# Antibody substitutions against a WYL domain-containing protein

The target was a WYL domain-containing protein from Bacteroidota.

Target sequence (residues unprefixed): AWDGTPFDEYYNNLIGVTKTEKDPVHKVVLQIDPRHAPYVLTKPLHHSQEILKEDEEGTIVSIEVILNFELEREILGFGEHMKVLSPKSLAKKIALRLANAVQGYE

Starting antibody Fv (heavy chain H:, light chain L:, each numbered sequentially): VH: EVQLVESGGGLVQPGGSLRLSCAASGFTSRGYSIHWVRQAPGKGLEWVASIFTSTGSTSYADSVKGRFTISADTSKNTAYLQMNSLRAEDTAVYYCARLGFYDDDEDHPLLAFDYWGQGTLVTVSS VL: DIQMTQSPSSLSASVGDRVTITCRASQSIDEFLAWYQQKPGKAPKLLIYSTSNLASGVPSRFSGSRSGTDFTLTISSLQPEDFATYYCQQSFSSQWTFGQGTKVEIK

The two are predicted to dock like this:
């Protein structure tokens, strides 16, 4: 049964709807290349998105979310144009998934 | 090479106003966050406000919301803190600081204040 | 707001001693913790960012570590120039918060 938590609070720290009860919130730090940064700034990945840095290599943003499949899908959808700077566990997972994906095309 | 220089501190009566300036040199403030951090005499550090200079996006500590306004003029490479309705508890040295981001260490993003000014003293006293 | 509780508030130690300072976050902040050194009359100076990474020019006797929400700054062999107050600071939330400070006195 629903425990009375407002619906918007239950989903506040996630992308999509996939959540387990004890998923910790992480600050996910992403670097986006200059060509693609405007798309991310215009249509934020999550309402918690903040700009941390802007330079000739692109834009760095953060979001405060749980780590779920929908987050990974968003990141992978940008391919080489979006890079996970933190947390390390997510960066390593994305790197592994990209490496495995390449194997399917060789 | 990177420098931040605060100015505008002084003695002011309660309820009064002051405007602090933070002049940056050795880097272009566009693309960085500039922050104000204060330290009351004999006390610790307290974050006050921030601005991301290119977008004008701001954030404030609860203790100063509604009384302080942070702004930036990127053409002058300068950030400002307008302080209104000053109280005795606002007495402090006010530092400006840059939120740093060092190069490509993907394992260790730098989210810390890497350069600080020397501070400017604000005294609120009758 | 995320509260950073720093201990001890002060300590005295001899040159050559190993010194540890702890900082506890009121919630998980991942690796987003920095340490600063402040000498009297001077601005703070960044020592460590992201829990354990030394800032440029910081001697290797300084180190940082984490266990859950507990963070530790260690000075492996205290030197006379390490007399200062040390602050931790979380960078997880945009409402930036500092620990209360730890004064390290040589002697």
């Amino acid at each position: 049964a629903w425990d009375g938590t407002p619906f918007d609070e239950y989903y506040n720290n996630l992308i999509g709807v996939t959540k387990t009860e004890k998923d910790p919130v992480h600050k996910v730090v992403l670097q986006i290349d200059p060509r693609h940064a405007p798309y991310v700034l215009t249509k934020p990945l999550h309402h918690s998105q903040e700009i941390l840095k802007e330079d000739e290599e692109g834009t760095i943003v953060s979001i405060e979310v749980i780590l779920n499949f929908e987050l990974e899908r968003e990141i992978l959808g940008f391919g080489e144009h979006m890079k996970v700077l933190s947390p390390k566990s997510l960066a390593k997972k994305i790197a592994l998934r990209l490496a495995n994906a390449v194997q399917g095309y060789e | 090479e990177v420098q931040l220089v605060e100015s505008g501190g002084g003695l002011v009566q309660p309820g009064g106003s002051l405007r602090l300036s933070c002049a940056a040199s050795g880097f272009t403030s566009r693309g960085y966050s500039i922050h104000w951090v204060r330290q009351a005499p004999g006390k610790g550090l307290e974050w006050v406000a921030s601005i991301f200079t290119s977008t004008g996006s701001t954030s404030y500590a609860d203790s100063v919301k509604g009384r302080f306004t942070i702004s930036a003029d990127t053409s002058k490479n300068t950030a400002y803190l307008q302080m209104n309705s000053l109280r005795a508890e606002d007495t402090a040295v006010y530092y400006c600081a840059r939120l740093g981001f060092y190069d490509d260490d993907e394992d260790h993003p730098l989210l810390a204040f890497d350069y600080w000014g020397q501070g400017t003293l604000v005294t609120v006293s009758s | 707001d995320i509260q950073m509780t720093q201990s001890p508030s002060s300590l005295s130690a001899s040159v050559g001693d190993r010194v540890t300072i702890t900082c506890r976050a009121s919630q998980s902040i991942d690796e987003f913790l920095a340490w600063y050194q402040q000498k009297p009359g001077k601005a703070p100076k960044l020592l460590i960012y992201s829990t354990s990474n030394l800032a440029s020019g910081v001697p290797s006797r300084f180190s940082g570590s984490r266990s859950g929400t507990d963070f530790t700054l260690t000075i492996s062999s205290l030197q006379p120039e390490d007399f200062a107050t040390y602050y931790c600071q979380q960078s997880f939330s945009s409402q930036w918060t500092f620990g209360q400070g730890t004064k390290v006195e040589i002697k």

Every structure and binding outcome described here was computed, and none was measured at the bench.

## Round 1: H:D104P and L:S91D

H:D104P with L:S91D scored far below the starting design, which remained the incumbent. H:D104 in CDR-H3 had made no lasting target contact, while L:S91 in CDR-L3 had hydrogen-bonded to K27 through its backbone. The variant could not be placed reliably on the target, so no contacts were available to explain the drop.

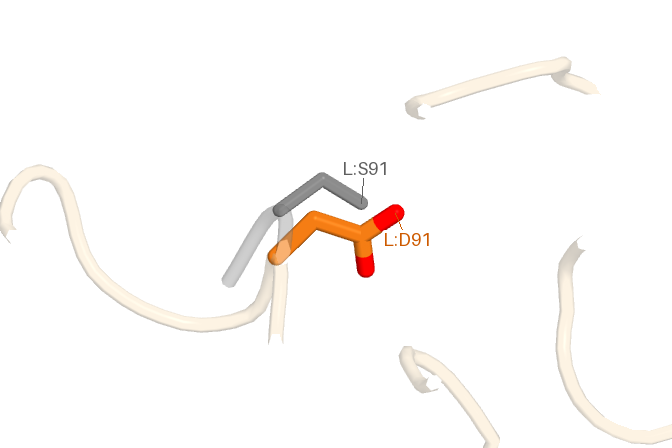
The L:S91D site, with no target residue near enough to draw; close-ups show old side chains in gray, new ones in orange and target residues in blue. The close-ups each come from a single predicted structure, whose polar contacts are dashed; the text counts only contacts that most of the models share.

## Round 2: H:S33W

H:S33W in CDR-H1 raised predicted affinity and was carried forward. The serine had only grazed L52, whereas tryptophan packed against it and hydrogen-bonded to the I51 backbone. An indole offers both a broad nonpolar face and a donor, which probably suited this strand well enough to offset lost packing by H:Y32 and H:F101.

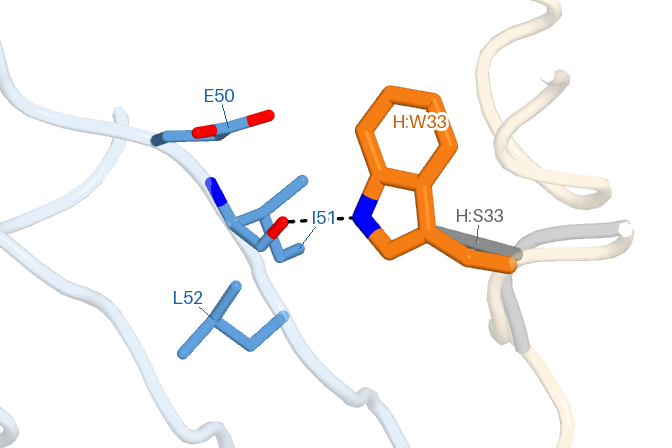
H:S33W beside target residues E50, I51 and L52.

## Round 3: H:S29A and H:S54T

Combining H:S29A and H:S54T left the ranking essentially unchanged, and the incumbent stayed. Alanine gave up faint CDR-H1 contacts with K53, E54 and D55. In CDR-H2, threonine preserved the hydrogen bond to E54, suggesting that either hydroxyl side chain could serve.

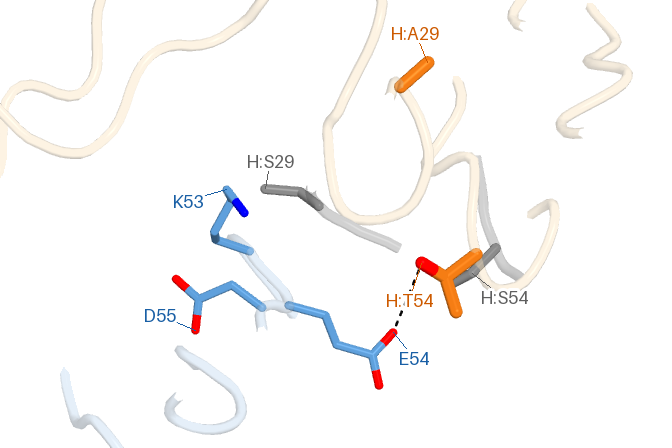
H:S54T and H:S29A with target residues K53, E54 and D55.

## Round 4: H:F52N and L:S94A

With H:F52N and L:S94A, predicted binding was weaker. The CDR-H2 phenylalanine had lain along the strand from I51 to E54, and asparagine replaced that packing with a hydrogen bond to the I51 backbone. L:A94 lost only a marginal contact with E50, so the missing ring seemed the likelier cause.

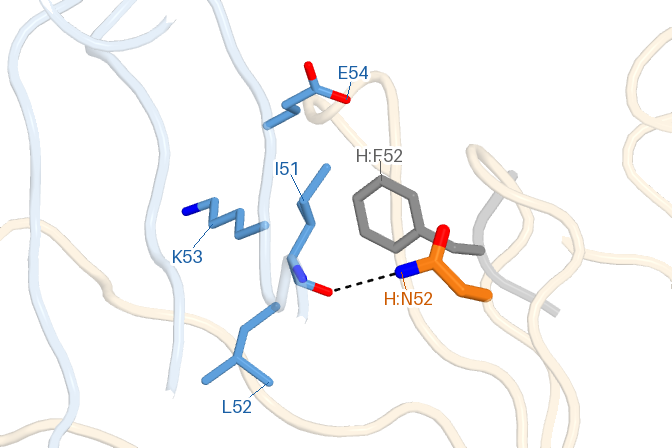
H:F52N against the target strand from I51 to E54.

## Round 5: L:D30T and L:F32N

The CDR-L1 pair L:D30T and L:F32N ranked higher and became part of the incumbent. L:T30 packed against P24 and H26, giving up the aspartate's hydrogen bonds to H26 and the K27 backbone. L:N32 only brushed K27, where phenylalanine had rested on K27 and V29. Removing a carboxylate may have lowered the cost of shedding water near H26, although this round did not separate the substitutions.

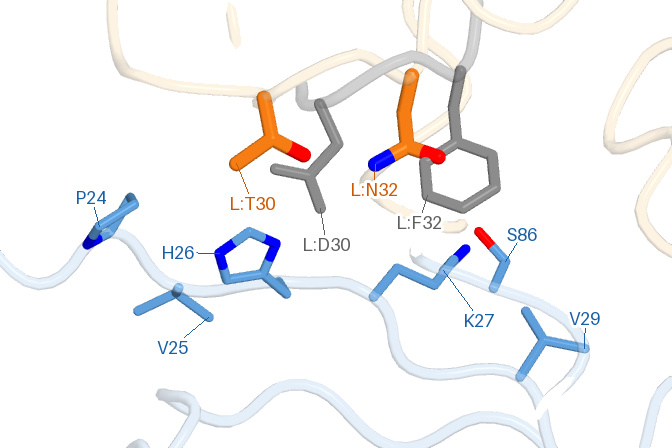
L:D30T and L:F32N with target residues P24 to K27, V29 and S86.

## Round 6: H:S54A and L:S93G

H:S54A plus L:S93G scored below the incumbent. Alanine could not hydrogen-bond to E54 as serine and threonine had, consistent with a useful hydroxyl there. Glycine may also have loosened CDR-L3: a faint contact with E64 disappeared, as did the neighboring hydrogen bond from L:S94 to E50.

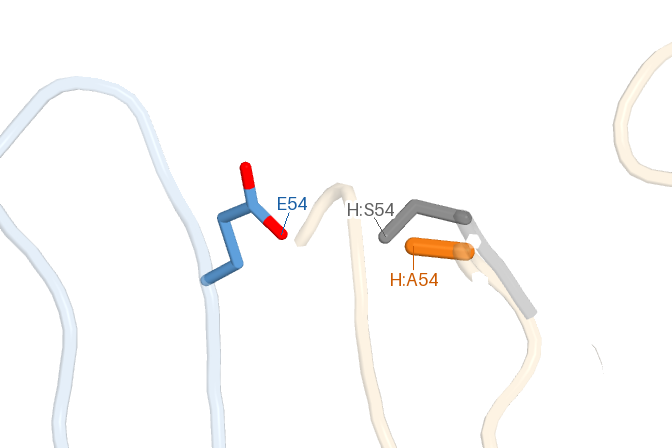
H:S54A next to target residue E54.

## Round 7: H:F52Y and L:E31T

Predicted affinity was far lower with H:F52Y and L:E31T, and no trustworthy arrangement of the complex emerged. L:E31 had only skimmed H26, S86 and P87, whereas H:F52 had packed along I51 to E54. The added hydroxyl might have fitted poorly there, but the threonine could also have contributed.

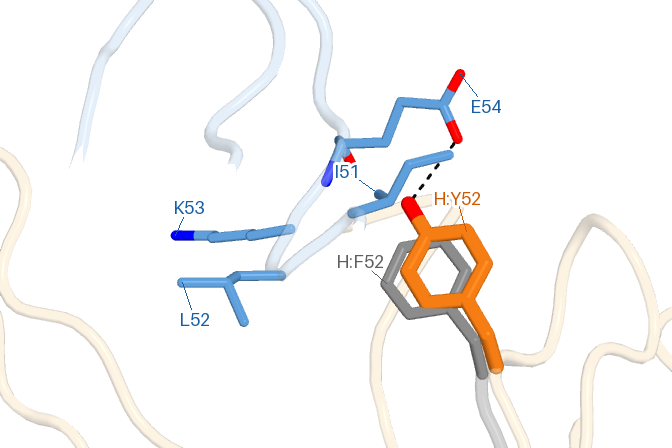
H:F52Y with target residues I51, L52, K53 and E54.

## Round 8: H:F52R

On its own, H:F52R ranked far lower. Again the antibody could not be positioned with confidence. Arginine was no substitute for the ring, even with acidic E54 nearby. Taken with the asparagine and tyrosine variants, this suggested that the site preferred a wholly nonpolar side chain.

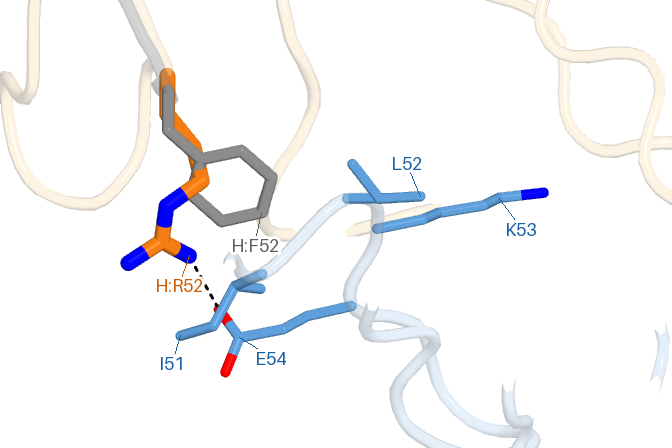
H:F52R alongside target residues I51 to E54.

## Round 9: H:S29L and H:L99P

H:S29L and H:L99P together weakened predicted binding. H:L29 lost the hydrogen bond that serine made to the E54 backbone in this incumbent, and neighboring H:R30 lost its bond and packing with E54. H:P99 gave up a light touch on L52 and may have distorted the base of CDR-H3. Either substitution could have been responsible.

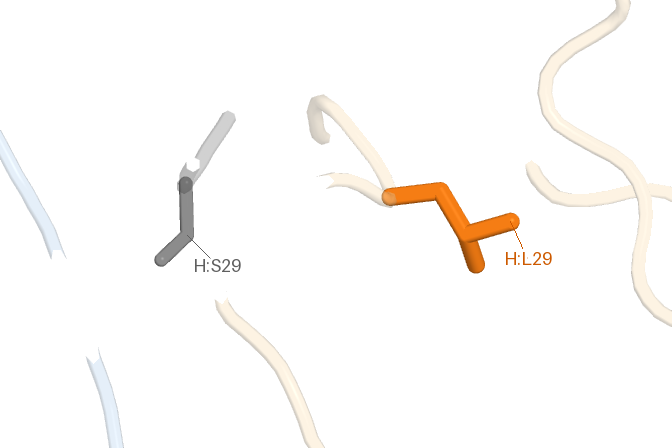
H:S29L, with the earlier binder superimposed on the new pose and no target residue in range.

## Round 10: H:H108E and L:N32F

The variant carrying H:H108E and L:N32F ranked lower. In CDR-H3, glutamate traded a glancing contact with L85 for a salt bridge to K88, and the restored phenylalanine packed against K27. Meanwhile L:T30 left P24, H:R30 stopped packing against E54, and L:S91 lost its backbone bond to K27. The new ion pair apparently did not make up the difference.

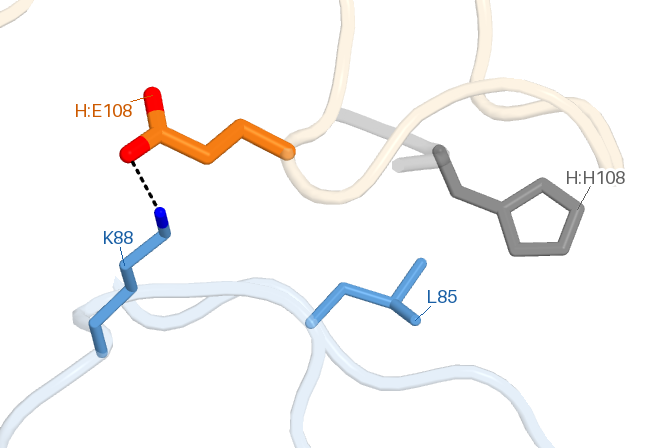
H:H108E with target residues L85 and K88, the earlier binder superimposed on the new pose.

## Round 11: H:D105W and L:F92Y

H:D105W with L:F92Y scored far below the incumbent. Neither H:D105 nor its replacement engaged the target steadily. In CDR-L3, tyrosine added a hydrogen bond to the V25 backbone and kept the backbone bond to K27, but no longer packed against H26 or K27. That loss, or an indirect effect of tryptophan on CDR-H3, may have mattered; the contacts did not clearly explain so large a fall.

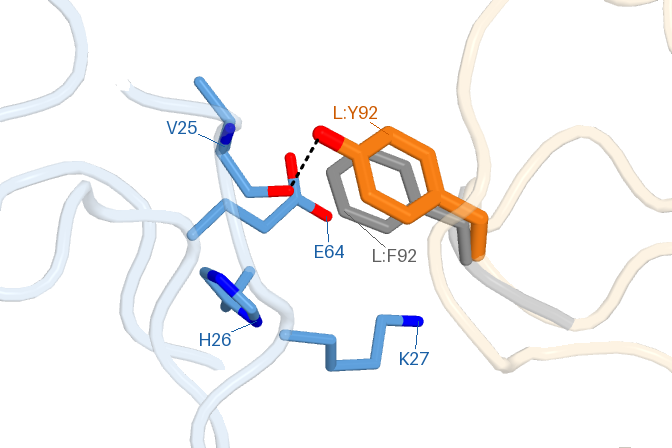
L:F92Y among target residues V25, H26, K27 and E64.

## Round 12: L:S52D and L:F92N

Predicted binding was stronger with L:S52D and L:F92N, and this design became the incumbent. Where phenylalanine had packed across V25 to K27, asparagine hydrogen-bonded to the backbones of both while still resting on H26. Its amide, both donor and acceptor, plausibly suited this accessible main chain. L:D52 in CDR-L2 just reached K88, so charge attraction may have helped too.

The pose also shifted. L:Q27 gained a hydrogen bond to the V25 backbone and L:S28 another to H26, while H:R30 and H:G31 released their backbone bonds to E54.

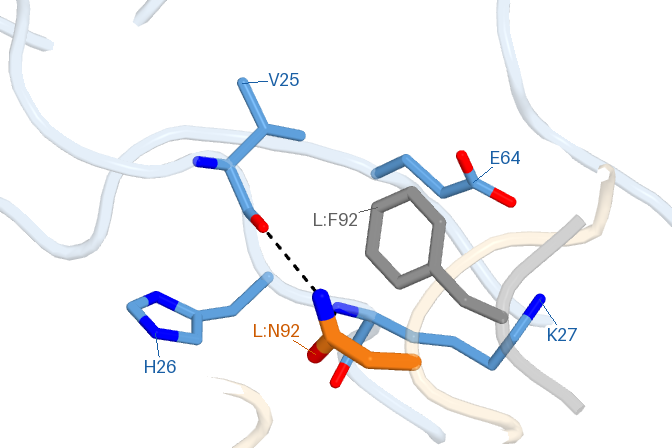
L:F92N among target residues V25, H26, K27 and E64.

## Round 13: L:T30D

The single reversion L:T30D sharply lowered predicted affinity. Aspartate kept the packing against H26 and P87 and added a hydrogen bond to H26, but the bonds from L:Q27 and L:S28 vanished and the heavy-chain backbone bonds to E54 returned. This isolated the value of threonine in this background, perhaps because aspartate competed with L:S28 for H26.

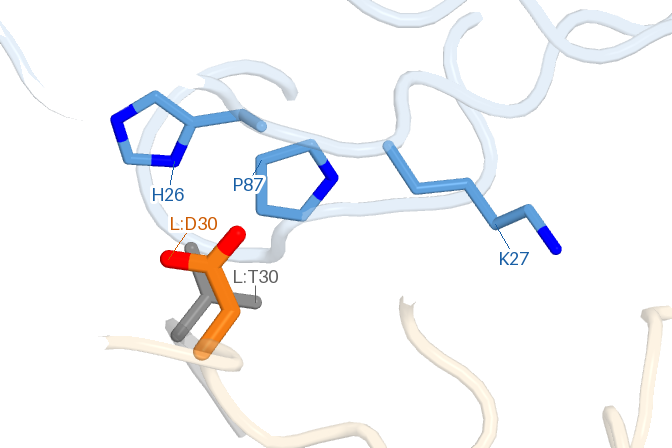
L:T30D near target residues H26, K27 and P87.

## Round 14: L:T30D and L:E31D

Pairing L:T30D with L:E31D also ranked far lower. L:D30 again bonded to H26, with the same rearrangement elsewhere. In the incumbent, L:E31 had packed against P87 and K88 and hydrogen-bonded to the K88 backbone, whereas the shorter aspartate scarcely reached K88. Its share of the loss was unclear, since L:T30D alone had been so costly.

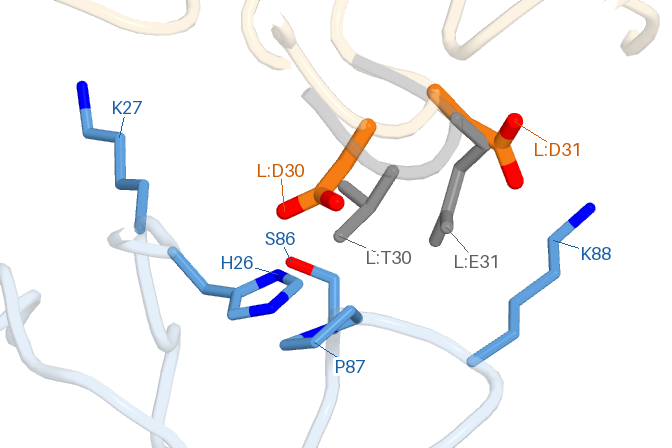
L:T30D and L:E31D with target residues H26, K27 and S86 to K88.

## Round 15: L:N32F and L:A55L

L:N32F with L:A55L scored about level with the incumbent and was not carried forward. Phenylalanine turned faint contacts with K27 and S86 into packing, while L:N92 lost its backbone-to-backbone bond with K27. Neither L:A55 nor L:L55 held a target contact. The extra aromatic surface seemed to bring no net benefit.

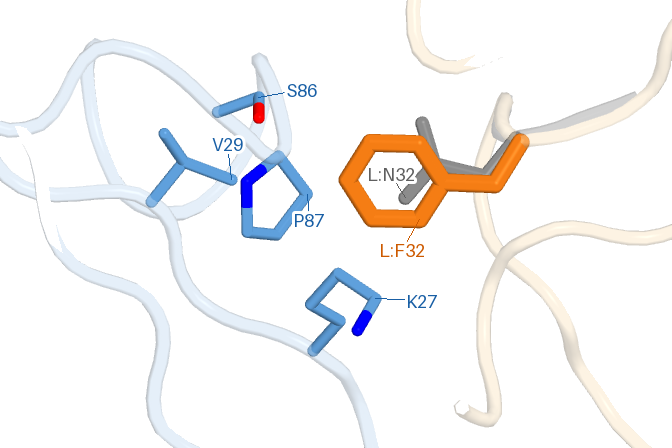
L:N32F facing target residues K27, V29, S86 and P87.

## Round 16: L:E31D and L:N32F

Predicted binding was far weaker with L:E31D and L:N32F. The ring packed against K27, S86 and P87, while L:D31 still lay against K88 but lost P87 and the hydrogen bond to the K88 backbone. Since L:N32F had been tolerated in the previous round, the likelier cause was aspartate, with the same charge as glutamate but less reach.

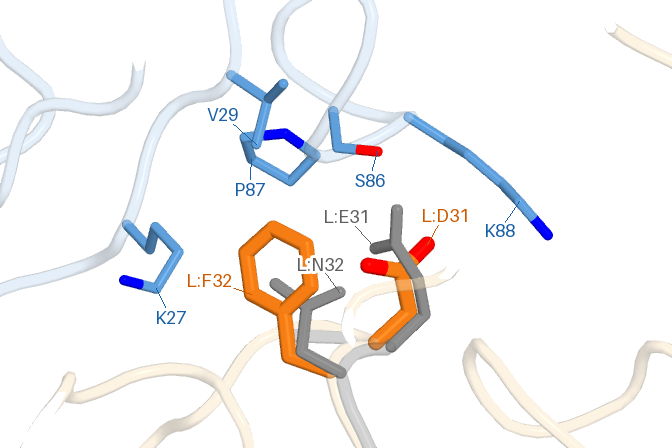
L:N32F and L:E31D with target residues K27, V29 and S86 to K88.

## Round 17: L:S28N and L:N92T

L:S28N together with L:N92T ranked far below the incumbent. L:N28 packed against P24 instead of bonding to H26. L:T92 retained only a bond from its own backbone to K27, and L:Q27 also let go of V25. Both substitutions probably disturbed the same polar network, and the heavy-chain backbone bonds to E54 reappeared.

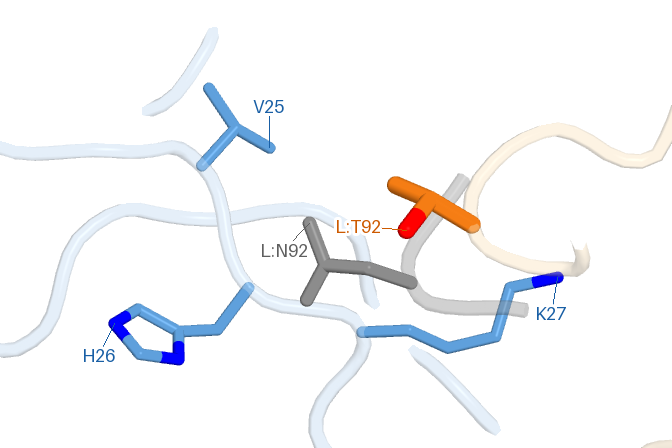
L:N92T beside target residues V25, H26 and K27.

## The final design

The round 12 design was the best overall and ranked far above the start, with a confidently predicted interface. It carried H:S33W, L:D30T, L:F32N, L:S52D and L:F92N.

Final sequence: VH: EVQLVESGGGLVQPGGSLRLSCAASGFTSRGYWIHWVRQAPGKGLEWVASIFTSTGSTSYADSVKGRFTISADTSKNTAYLQMNSLRAEDTAVYYCARLGFYDDDEDHPLLAFDYWGQGTLVTVSS VL: DIQMTQSPSSLSASVGDRVTITCRASQSITENLAWYQQKPGKAPKLLIYSTDNLASGVPSRFSGSRSGTDFTLTISSLQPEDFATYYCQQSNSSQWTFGQGTKVEIK

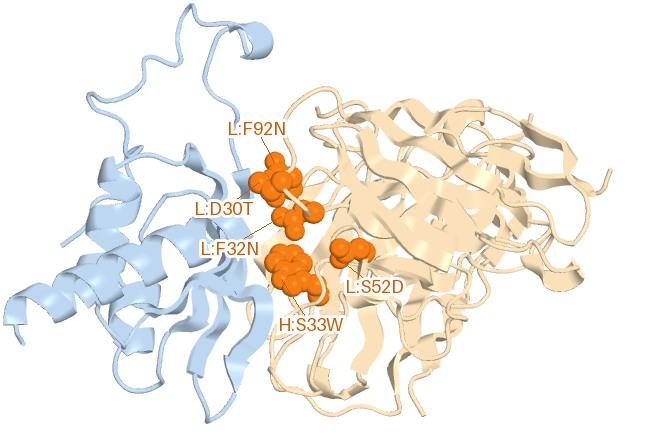
The whole final complex, with the target pale blue, the binder pale orange and side chains that differ from the start as orange spheres.

## What this target wants from a binder

Along the strand from E50 to E54, the predictions favored aromatic packing: tryptophan at H:33, which also bonded to the I51 backbone, and phenylalanine at H:52. CDR-H3 added a salt bridge from H:D107 to K53 and packing from H:P109 against L52 and I60, although neither position was varied.

Around V25 to K27, they favored compact, neutral polar residues, namely L:S28, L:T30 and L:N92, with L:S94 bonding to K27, E50 and E64. Glutamate at L:31 appeared to supply the length needed to reach the K88 backbone, while L:32 seemed permissive.

The clearest things to avoid were arginine at H:52 and aspartate at L:30. Paired substitutions also argued, less directly, against other polar groups at H:52, losing the H:54 hydroxyl, shortening L:E31, and tyrosine or threonine at L:92. An added hydrogen bond or salt bridge was no guarantee of higher predicted affinity, especially when the contacts around H26 gave way.